Designing a minibinder for 3-hydroxyacyl-[acyl-carrier-protein] dehydratase from a Gemmatimonadota bacterium

Target sequence: MLLVDRITEYEAGRRIVGIKNVTINEPFFQGHYPGHPVMPGVLVIEAMAQVGGLLLMDQIENCEDKVVYFMSLDNVKWRRPITPGDTIVFELELTKYRRQVCKMRGCAYVEGKLAAEADLMARIVDR

Starting binder: EDLFERLVREFEDLGYELIEEYLYFDEDENEYQYVKTFRSPDGSTEITLIRKPDGKVTIEIRLNFYYHR

Here is the predicted structure of the unmutated complex.
């Protein structure tokens, strides 16, 4: 399921920026938590990886039914809770690419403040 | 307060299905790793949590993108 609303910046082979508007009606707020809606941290990371995957898919010259596999997301930090009304800005930058293995740095911001970050390593593989 | 257990709980609260669980010896890192793989309720995403000896967690995500050309 795609968690990203729009790509707002794109620099081929280097950097991508996407956004997600967080609304109270999203299904992941049901039961998480009564009276205190907080976006699950794992979904923030999944959305971050989706934005990064779009950048990597552009590097594929000849492909059909490809999948982006993130072999690791490391040094993951959730610095601030994300709540209804927030707009998350995901910024991912390609830091190394060789032999179908790519490394990226990912950041998620709300109102210009860092809410989450991770180091990502990805591989593009056939389905 | 263990990060691994917190993340597992988040997946369970979201209705993700535990589809795989095992202890793995990583020969390259010379360490044992505890592994759990979850599938999203719509089946579109599989996410693996790997607990390392120092308490760090690696997250692996398999995403499906369809690309023509």
């Amino acid at each position: 399921m795609l968690l990203v609303d729009r790509i707002t910046e794109y620099e081929a082979g280097r950097r991508i920026v996407g956004i997600k508007n967080v609304t109270i009606n999203e299904p992941f707020f049901q039961g998480h938590y009564p009276g205190h809606p907080v976006m699950p941290g794992v979904l923030v990371i999944e959305a971050m990886a989706q934005v990064g995957g779009l950048l990597l898919m552009d590097q594929i010259e000849n492909c059909e039914d490809k999948v982006v596999y993130f072999m690791s997301l490391d040094n993951v930090k959730w610095r601030r809770p994300i709540t209804p009304g927030d707009t998350i800005v995901f910024e991912l930058e390609l830091t190394k690419y060789r032999r179908q293995v790519c490394k990226m740095r990912g950041c998620a911001y709300v109102e210009g403040k860092l809410a989450a970050e991770a180091d990502l390593m990805a591989r593009i593989v056939d389905r | 307060e263990d990060l691994f257990e917190r993340l597992v709980r988040e997946f369970e609260d979201l209705g993700y299905e535990l589809i795989e669980e095992y202890l793995y010896f990583d020969e390259d890192e010379n360490e044992y790793q505890y592994v759990k793989t979850f599938r999203s309720p719509d089946g579109s995403t599989e996410i693996t949590l790997i607990r390392k000896p120092d308490g760090k967690v690696t997250i692996e995500i398999r995403l499906n993108f369809y690309y023509h050309r």

All structures and outcomes here are model-based predictions, and none has been tested experimentally.

Trial 1. What is the net effect on predicted binding of swapping L to M at position 14 and K to S at position 56 in the starting binder? Result: No net effect. In the first helix, M14 keeps leucine's contacts with target P40 and L43 but loses F28. On the fourth strand, K56 only grazes target N75, so serine has little to give up. The starting binder remains the current lead.

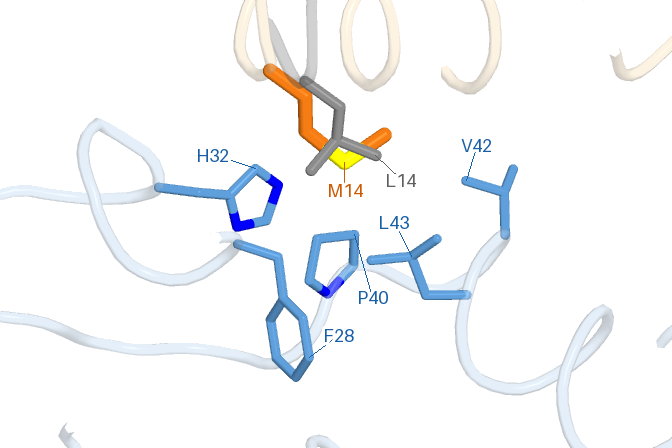
L to M at position 14 near target F28, P40 and L43, with the old side chain gray, the new one orange and target residues blue. Only one of the repeated predictions is pictured each time, with dashes for its possible hydrogen bonds; the discussion ignores those that don't recur across predictions.

Trial 2. Do F to V at position 65 and Y to L at position 66 leave predicted binding intact? Result: Yes, essentially untouched. In the binder's tail, F65 covers target Q50, G53, L54, M57 and V68, whereas valine touches M57 and Y69 and pairs its backbone with V67. L66 loses tyrosine's hold on target D65 and R127. The new backbone pairing may offset these losses. Neither swap is kept.

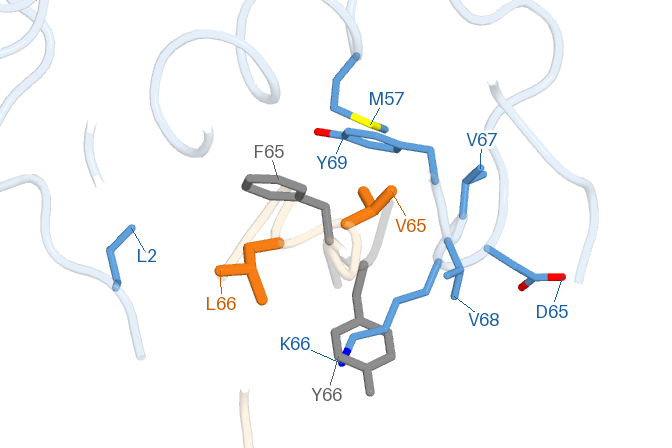
F to V at position 65 and Y to L at position 66, near target M57, D65, V67 and Y69.

Trial 3. After swapping N to D at position 64, does predicted binding go down? Result: No, it goes up instead. At the start of the tail, N64 only brushes target V67, but aspartate rests against target K66 and forms a salt bridge with it. The side chains are similar in size, so the added negative charge probably explains the gain. This becomes the current lead.

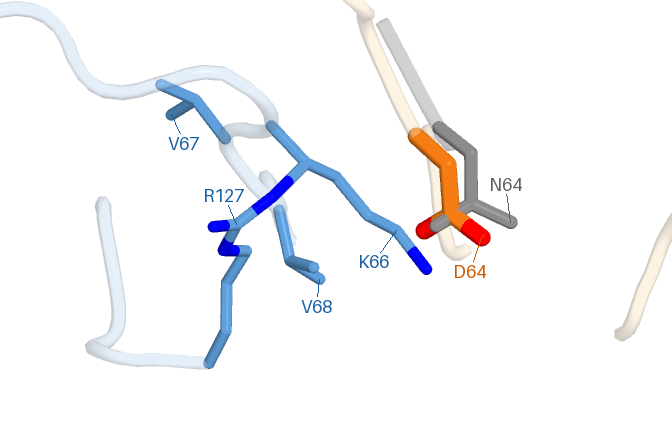
N to D at position 64, near target K66, V67 and R127.

Trial 4. If you tried L to M at position 7 with I to M at position 61, what would you anticipate for binding? Result: Essentially no predicted change. Helix residue M7 meets target V42 and W78 just as leucine does. On the fourth strand, M61 trades target I45 and L73 for A49, keeping its E46 contact and backbone bond to M71. One greasy contact seems to substitute for another, and the current lead stands.

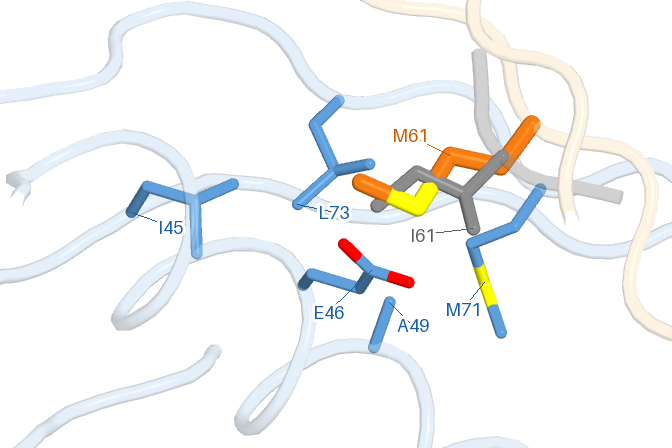
I to M at position 61, near target I45, E46, A49, M71 and L73.

Trial 5. Should L to M at position 7 with Y to K at position 22 be avoided? Result: Not necessarily; the pair is predicted to be neutral. M7 again covers target V42 and W78. Position 22, on the first strand, has no lasting target contact as either residue, so its new charge probably goes unnoticed. Neither swap is kept.

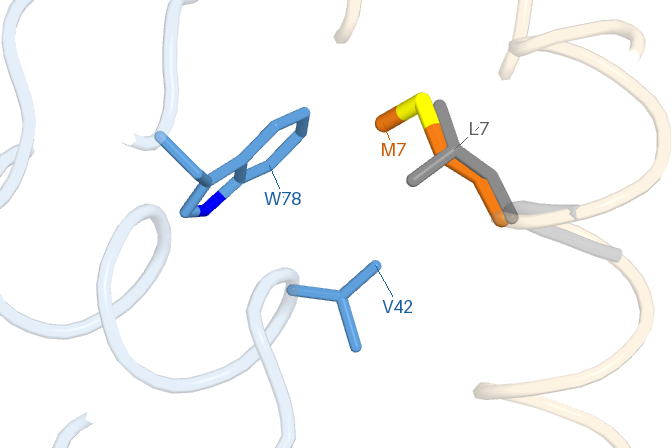
L to M at position 7, beside target V42 and W78.

Trial 6. Will I to M at position 61 alone let the binder engage the target more strongly? Result: No, about as strongly, by prediction. Methionine again leaves target I45 and L73 for A49. Binder Y16 and T45 lose their hydrogen bonds to target E46 without evident cost, suggesting some slack there. The current lead stays.

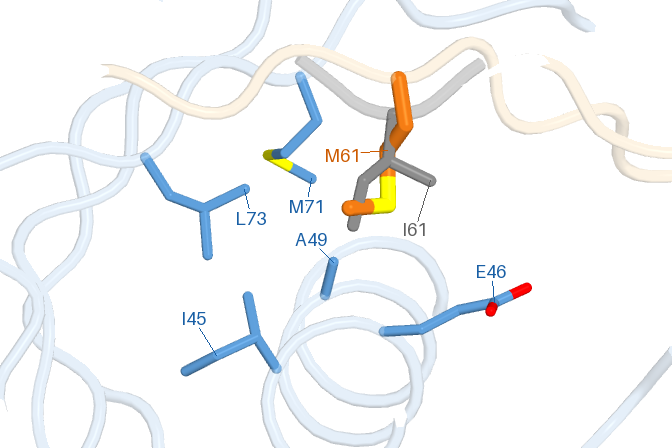
I to M at position 61, among target I45, E46, A49 and L73.

Trial 7. What is the net effect on predicted binding of L to M at position 7 alone? Result: No net effect. Both side chains are nonpolar and similar in volume, and both lie against target V42 and W78. Leucine's branching appears unnecessary, but the swap earns no place in the current lead.

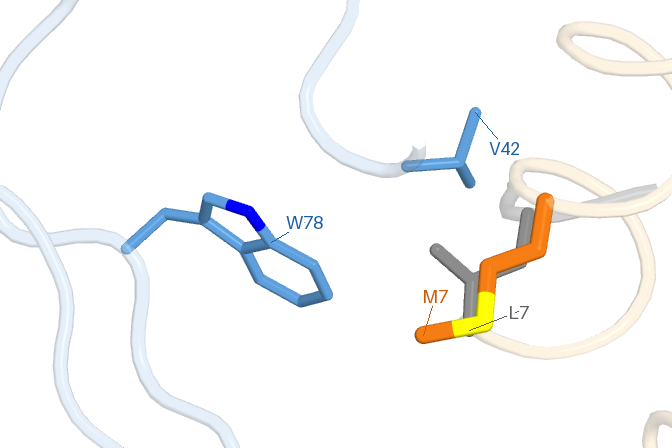
L to M at position 7, next to target V42 and W78.

Trial 8. Do E to Q at position 60 and Y to L at position 67 leave predicted binding intact? Result: Yes, essentially untouched. Strand residue Q60 keeps the hydrogen bond to target S72 but, being uncharged, loses the salt bridge to R123. In the tail, L67 still touches target M57 and V67 and adds N62, while dropping hydrogen bonds to the backbone of M57 and D65. Those polar links seem dispensable. Neither swap is kept.

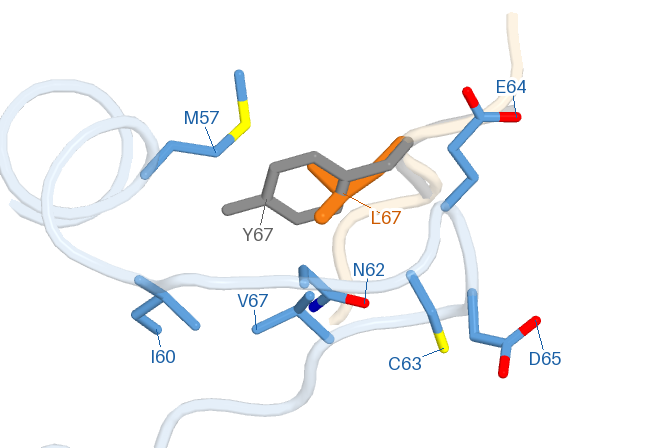
Y to L at position 67, near target M57, N62, D65 and V67.

Trial 9. After swapping E to K at position 10 and Y to F at position 66, does predicted binding go down? Result: No, it stays level. Helix residue E10 accepts hydrogen bonds from the backbone of target G41 and V42; lysine cannot, and only skims the surface. F66 moves from target K66 to M57, C63 and E64, and the binder's pose shifts. A loss and a gain may be cancelling. The current lead stands.

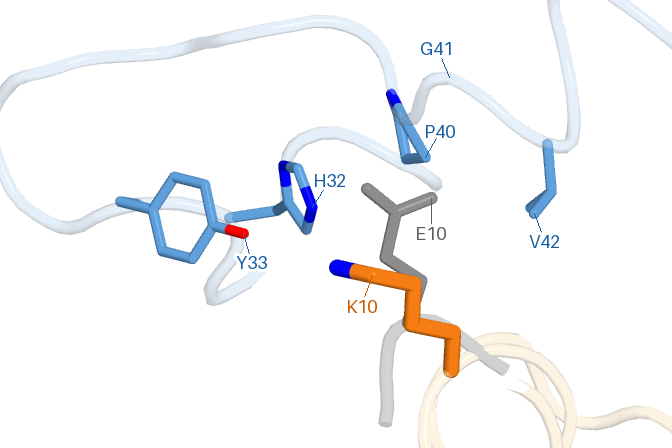
E to K at position 10, near target H32, Y33, G41 and V42.

Trial 10. If you tried T to L at position 58 with I to V at position 59, what would you anticipate for binding? Result: A predicted decline. On the fourth strand, T58 hydrogen-bonds to target D74, whereas leucine can only lean on that acid. V59 keeps the backbone bond to target L73 and adds packing there. The missing hydroxyl is a plausible cause, though the swaps are not separated. Both are dropped.

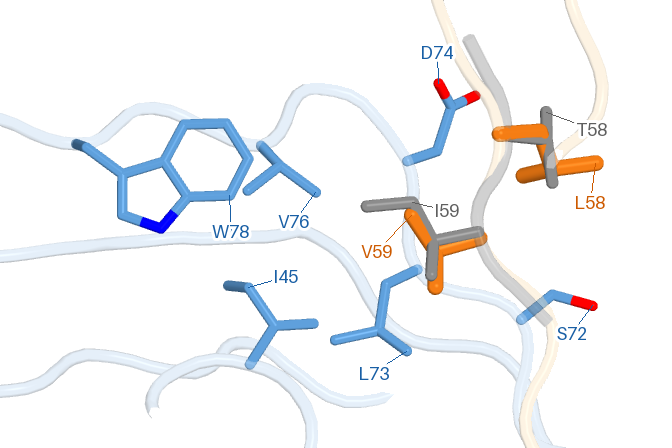
T to L at position 58 and I to V at position 59, near target L73 and D74.

Trial 11. Should L to E at position 7 with I to L at position 59 be avoided? Result: Yes, predicted binding drops. E7 still reaches target W78 but loses V42, while L59 preserves the backbone bond to target L73. Since methionine is tolerated at position 7, a charge on this greasy patch is the likelier problem, although L59 may contribute. Neither is kept.

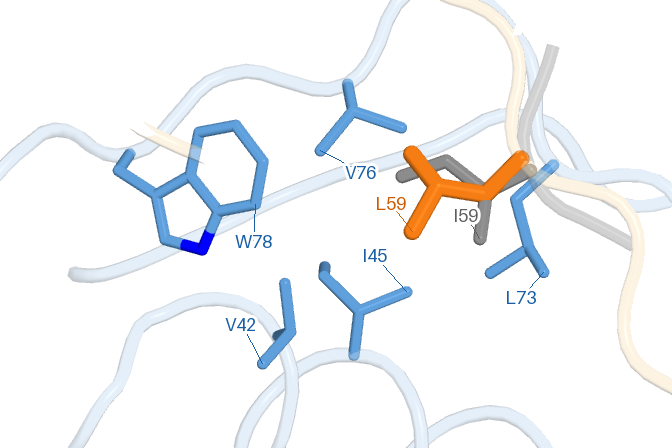
I to L at position 59, near target V42, L73 and W78.

Trial 12. Will L to A at position 63 and F to P at position 65 let the binder engage the target more strongly? Result: No, less strongly, by prediction. At the end of the fourth strand, alanine gives up leucine's contacts with target A49, Q50 and M71, touching only Y69. Proline loses target G53 and L54 and, lacking an amide hydrogen, the backbone bond to V67. Together they probably leave this surface underfilled. Both are dropped.

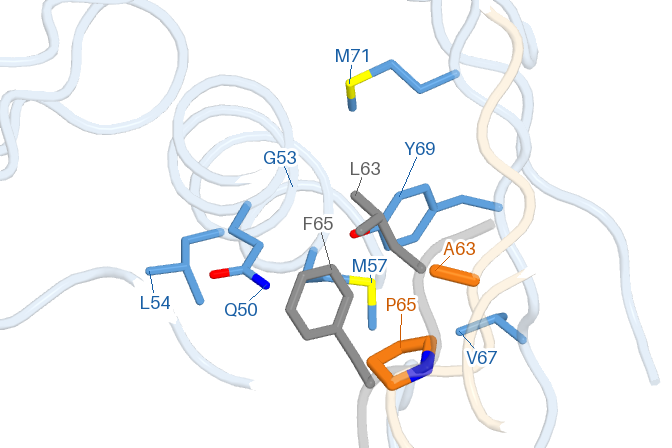
L to A at position 63 and F to P at position 65, near target Q50, G53, L54, V67 and M71.

Trial 13. What is the net effect on predicted binding of I to L at position 61 with F to V at position 65? Result: A net loss. L61 keeps target L73 but leaves I45 and E46, and its backbone partner changes from M71 to F70. V65 loses target Y69 and the backbone bond to V67. Valine was tolerated in trial 2, where it made that bond, so its effect may depend on its neighbors. The current lead stays.

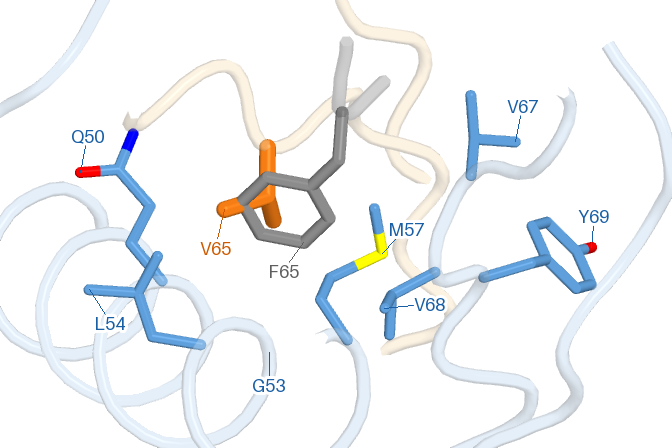
F to V at position 65, near target G53, L54, M57, V67 and Y69.

Trial 14. Do R to I at position 62 and Y to F at position 66 leave predicted binding intact? Result: Yes, and they improve it greatly. R62, on the fourth strand, holds a positive charge close to target K66. Isoleucine removes that likely repulsion, suits a strand and nestles against target V67 and Y69. F66 leaves target K66 for M57, C63 and E64. It gave no net gain in trial 9, but neither swap is tested alone, so the pair shares the credit. This becomes the current lead.

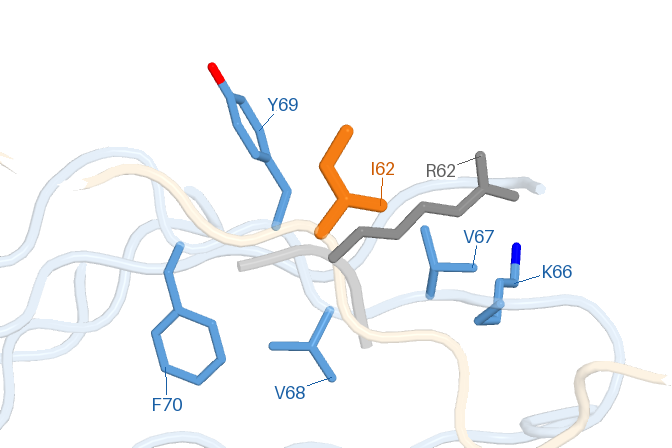
R to I at position 62, near target K66, V67 and Y69.

Trial 15. After swapping L to P at position 3 and E to D at position 60, does predicted binding go down? Result: Yes, it goes down sharply. Proline loses leucine's contact with target W78 and may disturb the start of the helix. D60 actually gains hydrogen bonds to target Y69 and the S72 backbone, although binder T58 loses its bond to target D74. Proline is the more obvious suspect, but the pairing leaves this uncertain. Both are dropped.

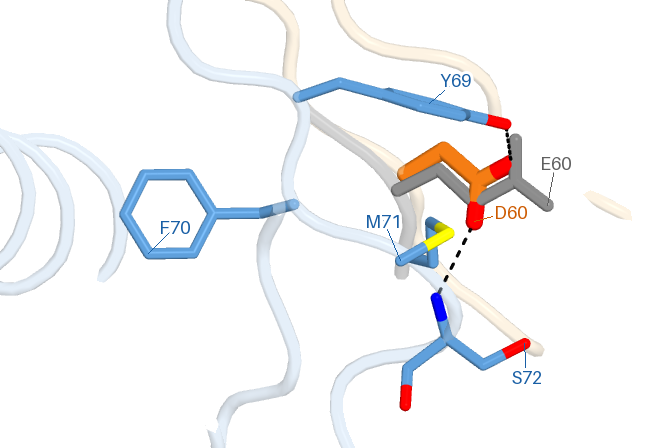
E to D at position 60, near target Y69, M71 and S72.

Trial 16. If you tried E to P at position 10 with L to F at position 14, what would you anticipate for binding? Result: A predicted decline. P10 still touches target P40 and V42 but loses the hydrogen bonds to the G41 and V42 backbone. F14 trades target L43 for H32. Lysine also lost those bonds without a net cost, so proline's strain on the helix or phenylalanine's bulk may matter more. Neither is kept.

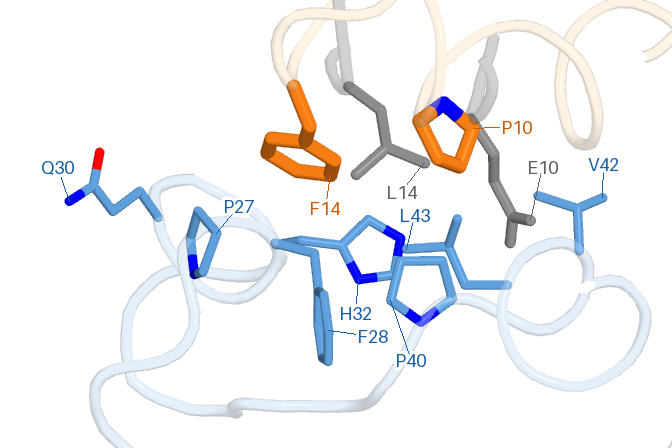
E to P at position 10 and L to F at position 14, near target F28, H32, P40, V42 and L43.

Trial 17. Should L to M at position 7 with I to M at position 61 be avoided in the current lead? Result: Not necessarily; the pair is predicted to be neutral. M7 keeps target V42 and W78, and M61 adds target E46 and A49 to F70 and L73. Binder I47 and I62 meanwhile lose packing on target E46 and Y69, respectively, perhaps cancelling the gain. The current lead stands.

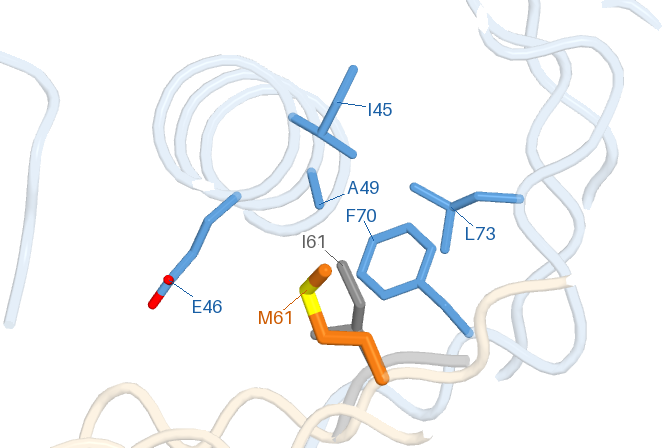
I to M at position 61, near target E46, A49, F70 and L73.

Trial 18. Will L to M at position 7 alone now let the binder engage the target more strongly? Result: No, about as strongly, by prediction. Methionine again reproduces leucine's contacts with target V42 and W78. A new hydrogen bond from binder R9 to target Y33 brings no evident benefit, and the swap is not kept.

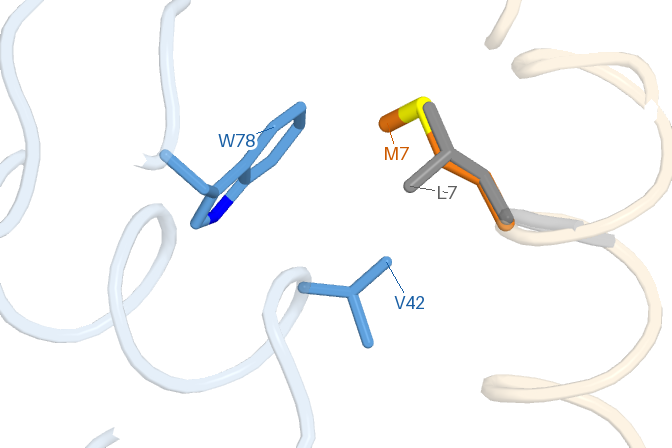
L to M at position 7, against target V42 and W78.

Trial 19. What is the net effect on predicted binding of L to M at position 7 with F to Y at position 11? Result: A large net loss. M7 touches target V42, V76 and W78, and helix residue Y11 meets V42 as phenylalanine does. Because M7 alone is neutral, the evidence points to tyrosine, whose hydroxyl may be costly in nonpolar surroundings. Its own contacts do not explain the drop, though binder T45 loses target E46 and binder I61 loses packing on target F70. Both swaps are dropped.

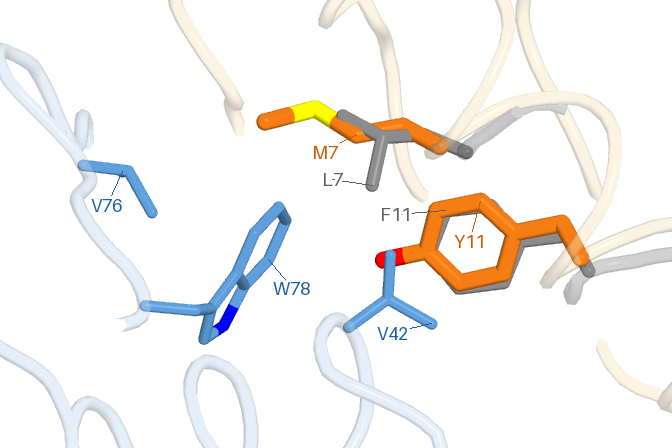
L to M at position 7 and F to Y at position 11, near target V42, V76 and W78.

The best design comes from trial 14 and is predicted to bind far better than the starting binder, with a confidently modelled interface. It carries N to D at position 64, R to I at position 62 and Y to F at position 66.

Final binder: EDLFERLVREFEDLGYELIEEYLYFDEDENEYQYVKTFRSPDGSTEITLIRKPDGKVTIEIILDFFYHR

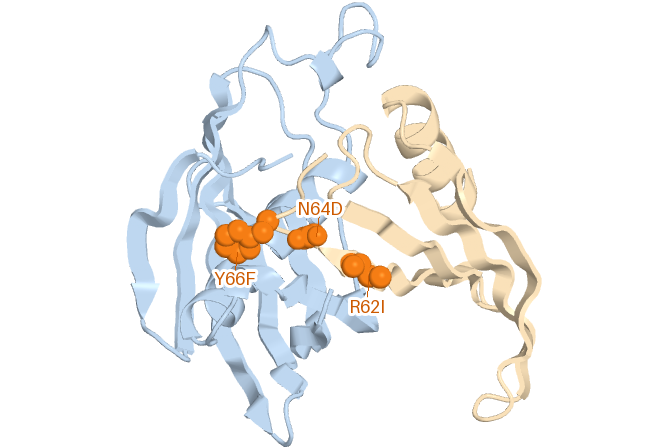
The whole final complex, with the target pale blue, the binder pale orange and side chains that differ from the start as orange spheres.

The predictions favor a binder whose fourth strand pairs with the target's backbone at V68, F70 and L73, using binder L63, I61 and I59. Along it, they favor a hydrogen-bonding threonine at position 58 for target D74, isoleucine or methionine at 61, and a nonpolar residue at 62 in place of arginine near target K66. In the tail, they favor an acid at 64, which pairs with target K66 at first and R127 in the final design, and phenylalanines at 65 and 66 around target M57.

On the helix, they favor nonpolar side chains: leucine at 3, leucine or methionine at 7 and 14, and phenylalanine at 11, covering target F28, P40, V42, L43 and W78. Binder E10 adds hydrogen bonds to the target backbone, though they may be expendable. The clearest swap to avoid is tyrosine at 11. Helix prolines, a charge at 7, leucine at 58, shrinking 63 and 65 together, and leucine at 61 with valine at 65 also look unfavorable, though each is seen only in a pair of swaps.